The target is the MPN domain of the UPF0758 protein FN0909 from Fusobacterium nucleatum subsp. nucleatum. Its site combines a loop and helix from the latter half of the chain with the residues at the C-terminal end.

Target sequence: KISNKDILLKYLRNKIGYEEIEKFYVIYLSSSNEVIEFEENSVGTLDRSSVYPREIYKKVINLNAKSIILAHNHPSDNITPSKSDIELTNEIAKGLKNFGALLIEHIIITKNSYFSFLEEGLI

The binder is a 119-residue nanobody, which starts as: EVQLLESGGGEVQPGGSLRLSCAASGFTISSYLMSWYRQAPGKQREWVSHIFRSGVTQYAESVKGRFTISRDNAKNTLYLQMSSLRAEDTAVYYCARLGKGGNPDDAVWGQGTLVTVKP

Computed backbone of the complex, before any changes:
Amino acid sequence: KISNKDILLKYLRNKIGYEEIEKFYVIYLSSSNEVIEFEENSVGTLDRSSVYPREIYKKVINLNAKSIILAHNHPSDNITPSKSDIELTNEIAKGLKNFGALLIEHIIITKNSYFSFLEEGLI
Amino acid sequence: EVQLLESGGGEVQPGGSLRLSCAASGFTISSYLMSWYRQAPGKQREWVSHIFRSGVTQYAESVKGRFTISRDNAKNTLYLQMSSLRAEDTAVYYCARLGKGGNPDDAVWGQGTLVTVKP
């Protein structure tokens, strides 16, 4: 259960914060914010060629998820989002809205820090 | 009324430095994604730098290592420190407050300040 950001951040840092390669996760949530599924969605460099929004949308529909959280790591320990990170986040958020679902957060996590799209007003 | 007023532009020799200022009124700059853009004659406006609400910064590849974005929250003022200036940096520089999602289509723009790097 993801009950607050501190719990989410601790989980993500332990799971992917020390990874030597970028990993991208999608967390699918119910209307009561209970986790339906954690999914590692890609390997390698995070960009449009390695993340497939339509597969995310298909999963949202099949799981009857209300919302999702996106997360990925930067092996460089740099929390600055790339242009691709921002563009992909906006694309997924827009697509989810068409299905009545919401993108509620995107966390970039490193071993020492994090960047929250929600806290930055990007969502 | 939300307003952005750029200043600090002028003529400079190649390799020189300038600091641009953008005085903001009507809002608190630390509550928004703030940016610099520039537009050279006959070209499209292009992104130069962001400073996120947290203070994290991002730069276009063409200016990395030469330009530094910063802000003074007490003065409600955004800055762009430019060094090692080149002829291709000649442009009108615009301060921007970006909207939700970082979309420049929703931005509030200043009137711009001209930077000319002489040959």

All structures here are predicted, and effects on binding are computed from them rather than measured. Numbering runs sequentially along each chain and follows no antibody scheme.

In the starting binder's CDR2, Phe52 lies against the target's Pro81, Ile86, Phe115 and Leu122, and Val56 against Ile79 and Thr80. Arg53 and Ser54 hydrogen-bond to target Glu120, and Gln58 to the backbone of target Pro81. In CDR3, Lys100 rests on target Ile123, while the Gly101 backbone bonds to target Asn90 and Gly121. Framework Trp47 meets target Lys83. Each trial is compared with the working design, the best one up to that point.

Trial 1, V56T, is predicted to destabilize the complex. The binder's Val56 sits against Ile79 and Thr80 in a target loop, and with threonine there the binder cannot be placed reliably. The two side chains have nearly the same shape, so the likely cost is a hydroxyl replacing a methyl beside a hydrophobic residue. The starting sequence remains the working design.

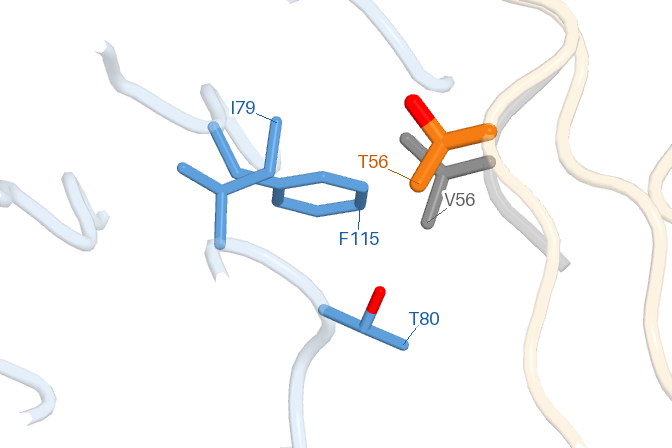
V56T, with the old side chain in gray, the new one in orange, and target Ile79, Thr80 and Phe115 in blue. These views use one predicted model apiece and draw its polar contacts as dashes; only those that persist from model to model count as bonds in the text.

Under F52L, in trial 2, the computed affinity moves downward. The ring of binder Phe52 spans target Pro81, Ile86, Phe115 and Leu122, whereas the leucine variant has no dependable bound model. Leucine is also hydrophobic, but it is smaller and branched, which suggests that this patch needs a broader, flatter surface. Phe52 stays.

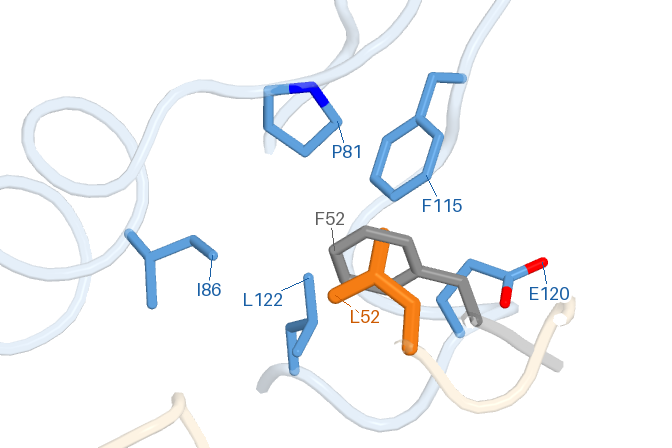
F52L among target Pro81, Ile86, Phe115, Glu120 and Leu122.

With F52M in trial 3, the binder is expected to hold the target more loosely. Its placement becomes uncertain, so there is no telling which of the ring's contacts survive. Methionine is flexible and can mould itself to many nonpolar surfaces, but here that seems a poor substitute for a rigid ring. The mutation is dropped.

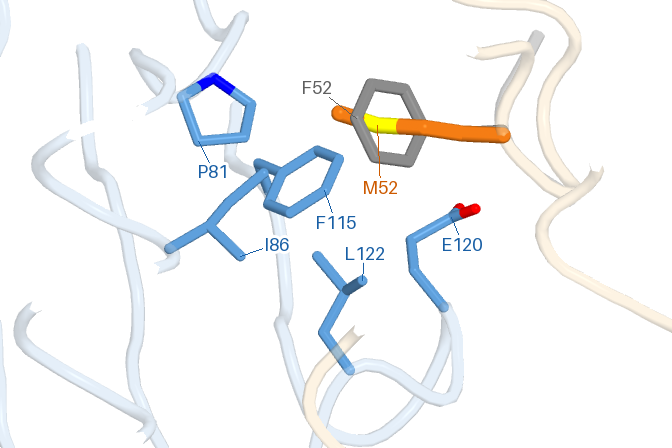
F52M among target Pro81, Ile86, Phe115, Glu120 and Leu122.

The modelled outcome of trial 4, V56I, is a more stable complex. Binder Ile56 keeps valine's contact with target Ile79 and exchanges Thr80 for Phe115. The extra carbon plausibly lets it bridge two hydrophobic side chains, and the gain comes even though binder Phe52 loses touch with target Ile86 and Leu122. V56I enters the working design.

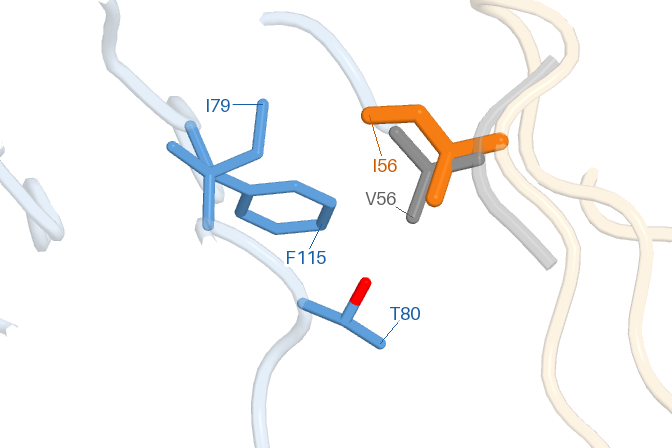
V56I beside target Ile79, Thr80 and Phe115.

Under G101M, in trial 5, predicted affinity falls. In the working design, the backbone of binder Gly101 hydrogen-bonds to target Asn90 and now to the backbone of Leu122. The methionine variant yields no trustworthy arrangement. Backbone pairing needs a close approach, which an added side chain may obstruct, and glycine is kept.

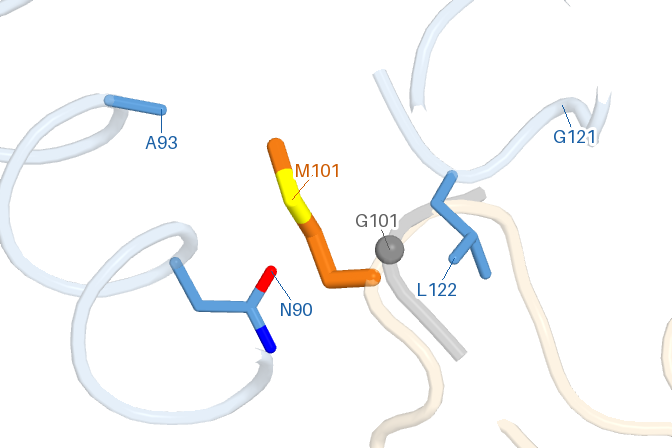
G101M near target Asn90, Ala93, Gly121 and Leu122.

Once F52H is made in trial 6, the binder is predicted to bind far more loosely. Phe52 at this stage lies on target Pro81 and Phe115, and no contacts can be assigned with confidence to histidine. Its ring is flat too, but smaller and much more polar, so aromatic character alone appears insufficient. The working design is unchanged.

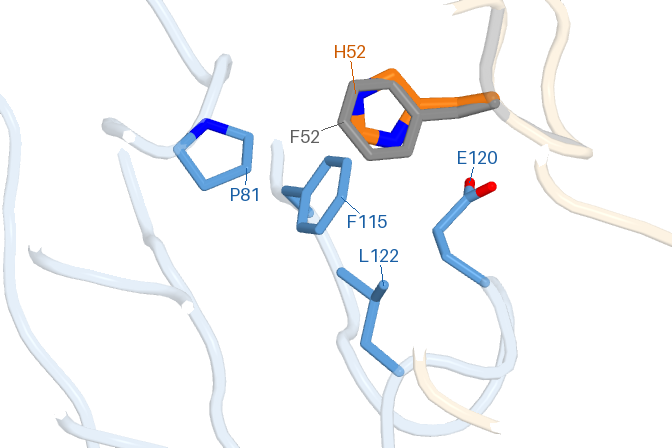
F52H laid onto the earlier design's pose, with target Pro81, Phe115, Glu120 and Leu122.

Trial 7, G101L, greatly destabilizes the modelled complex. Where binder Gly101 bonds through its backbone to target Asn90 and Leu122, leucine leaves the binding mode unresolved. Its bulk may crowd the target, or CDR3 may need a backbone conformation that glycine adopts more easily than other residues. It is not carried forward.

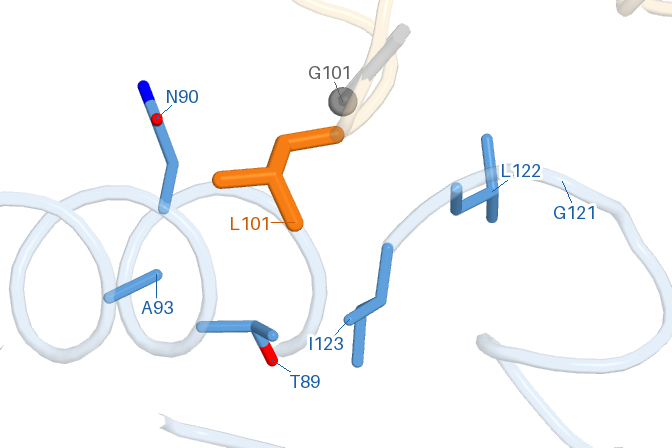
G101L near target Thr89, Asn90, Ala93, Gly121, Leu122 and Ile123.

With Q58N in trial 8, the expected affinity drops. Binder Gln58 lies along target Thr80 and hydrogen-bonds to the Pro81 backbone, while the variant's position is too uncertain to read. Asparagine offers the same amide on a chain one carbon shorter, making lost reach the likely cause. Gln58 remains.

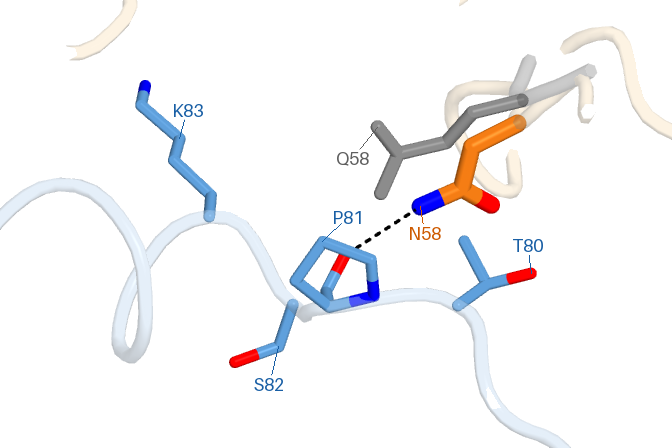
Q58N beside target Thr80, Pro81, Ser82 and Lys83.

When trial 9 introduces R53S, the binder is computed to bind much more weakly. Its Arg53 hydrogen-bonds to the backbones of target Glu119 and Glu120, leans on Glu120, and also bonds to that residue through its own backbone. Serine gives no reliable complex, perhaps because so small a side chain can neither reach as far nor cover the glutamate. The mutation is set aside.

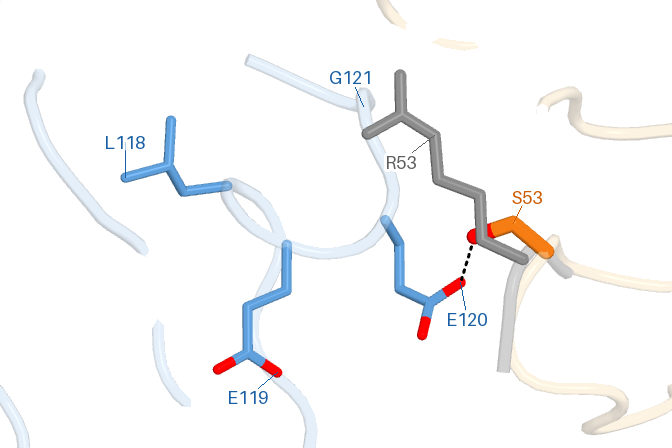
R53S next to target Leu118, Glu119, Glu120 and Gly121.

The predicted outcome of G101V, trial 10, is a less stable complex. No convincing model emerges to show whether the binder's backbone bonds to target Asn90 and Leu122 persist. Valine is smaller than methionine or leucine and still does worse than glycine, which suggests little tolerance for side-chain bulk or a stiffer backbone. Gly101 stays.

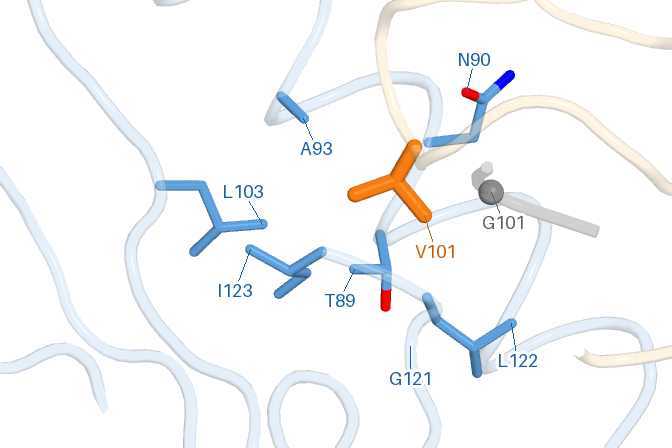
G101V with nearby target residues, including Asn90, Ala93, Leu103 and Leu122.

Under R53I, in trial 11, the computed affinity moves sharply upward. Binder Ile53 gives up arginine's hydrogen bonds to the target backbone but keeps its own backbone bond to Glu120 and still rests against that residue. Binder Phe52 also regains target Leu122. The positive charge thus looks dispensable, even beside glutamates. Read together with R53S, this suggests that the position needs enough nonpolar bulk to cover Glu120, which isoleucine supplies with less flexibility than arginine. R53I joins V56I in the working design.

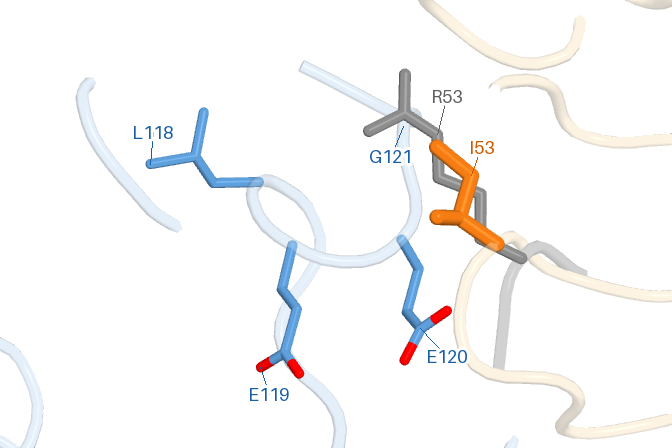
R53I next to target Leu118, Glu119, Glu120 and Gly121.

With F52Y in trial 12, the binder is expected to bind more tightly. Its Phe52 now contacts target Phe115, Glu120 and Leu122, and tyrosine holds all of these while reaching Pro81 as well. Unlike leucine, methionine and histidine, it preserves the six-membered ring. No hydrogen bond to the target appears for its hydroxyl, so fuller coverage of the patch is the likelier explanation. F52Y is carried forward.

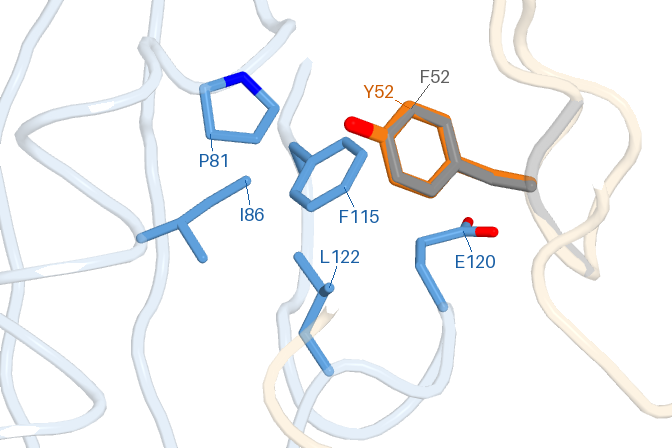
F52Y among target Pro81, Ile86, Phe115, Glu120 and Leu122.

Trial 13 repeats Q58N on this newer working design, and it destabilizes the predicted complex. This time the contacts can be compared. Like glutamine, binder Asn58 touches target Thr80 and hydrogen-bonds to it, but the bond to the Pro81 backbone is gone. That supports the inference that the amide needs glutamine's length, and Gln58 is retained.

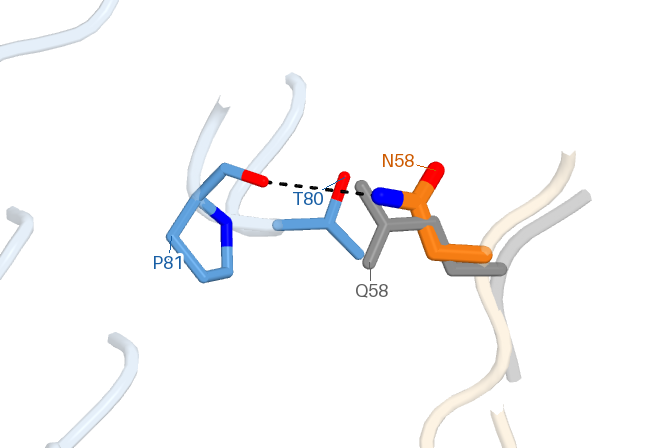
Q58N beside target Thr80 and Pro81.

Under K100T, in trial 14, the modelled affinity is essentially unmoved. Lysine and threonine at this binder position both lie against Ile123, the target's last residue. The contact probably relies on side-chain carbons that either can provide, with little help from the charge. The working design keeps Lys100.

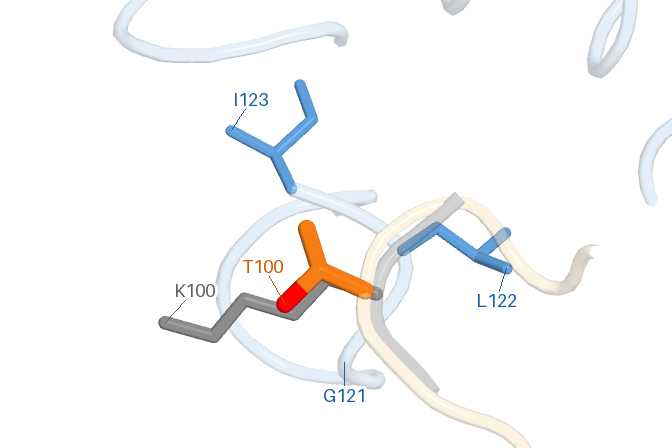
K100T near target Gly121, Leu122 and Ile123.

Once trial 15 puts Q58T in place, the binder is predicted to bind more loosely. Its Thr58 still touches target Thr80 but makes neither of glutamine's hydrogen bonds, to Thr80 or to the Pro81 backbone. Binder Tyr52 also parts from Pro81. As with asparagine, a short polar side chain seems unable to secure this loop, and the mutation is dropped.

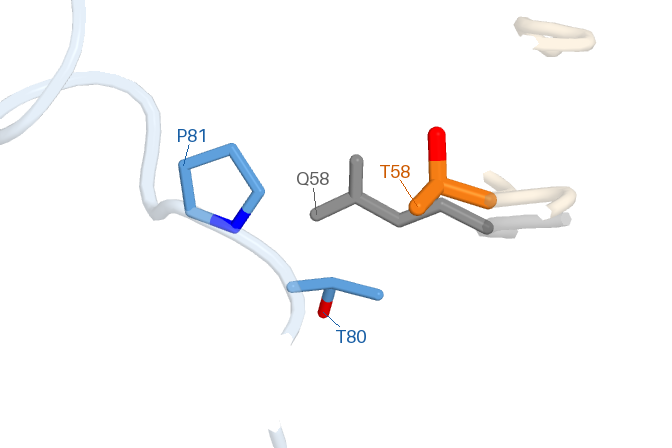
Q58T beside target Thr80 and Pro81.

Trial 16, T57I, leaves the computed stability of the complex about the same. Binder residue 57 only grazes target Thr80, whether it is threonine or isoleucine. Although it lies between two interface residues, its added hydrophobic surface apparently has little to meet. Thr57 stays.

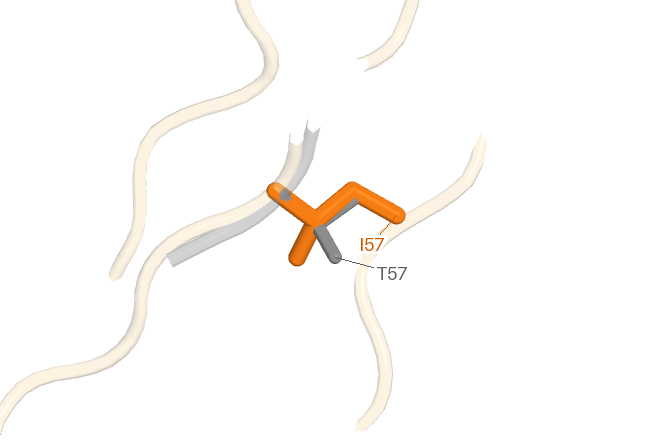
T57I, with no target residue close enough to be drawn.

Under K100P, in trial 17, predicted affinity holds roughly level. Proline preserves lysine's contact with target Ile123. Elsewhere, binder Leu33 gains a contact with target Leu122 while binder Ile56 loses target Ile79, changes that may offset each other. The mutation is not taken up.

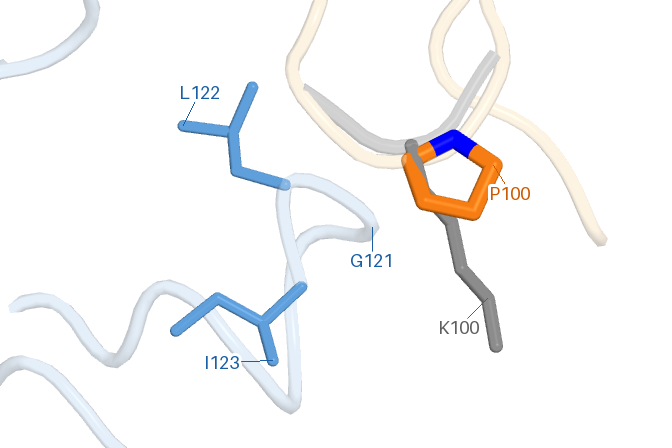
K100P near target Gly121, Leu122 and Ile123.

The best design overall carries F52Y, R53I and V56I, all in CDR2. It is predicted to bind far better than the starting nanobody, and its interface is modelled with confidence.

Final sequence: EVQLLESGGGEVQPGGSLRLSCAASGFTISSYLMSWYRQAPGKQREWVSHIYISGITQYAESVKGRFTISRDNAKNTLYLQMSSLRAEDTAVYYCARLGKGGNPDDAVWGQGTLVTVKP

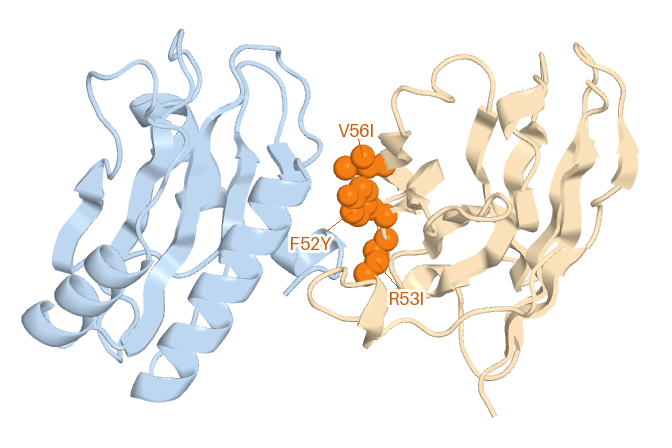
The whole final complex, with the target in pale blue, the binder in pale orange, and the side chains changed by F52Y, R53I and V56I as orange spheres.

Against this target, the predictions favor a binder whose CDR2 covers the nonpolar surface around target Phe115. Binder position 52 does best with a large aromatic ring, tyrosine ahead of phenylalanine, spread across target Pro81, Phe115, Glu120 and Leu122. Isoleucine is preferred at 56, where it bridges target Ile79 and Phe115, and at 53, where it rests on target Glu120 and brings the largest predicted gain.

Around that core, the models favor keeping the hydrogen bonds: binder Gln58 to target Thr80 and the Pro81 backbone, and the binder Gly101 backbone to target Asn90 and Leu122. Binder Ser54 also bonds to target Glu120, though no trial tests its importance. Binder positions 57 and 100 accept the replacements tried without clear gain or loss. The changes to avoid, by these predictions, are a nonaromatic side chain or histidine at 52, a residue as small as serine at 53, polar threonine at 56, a shorter side chain at 58, and hydrophobic bulk in place of Gly101.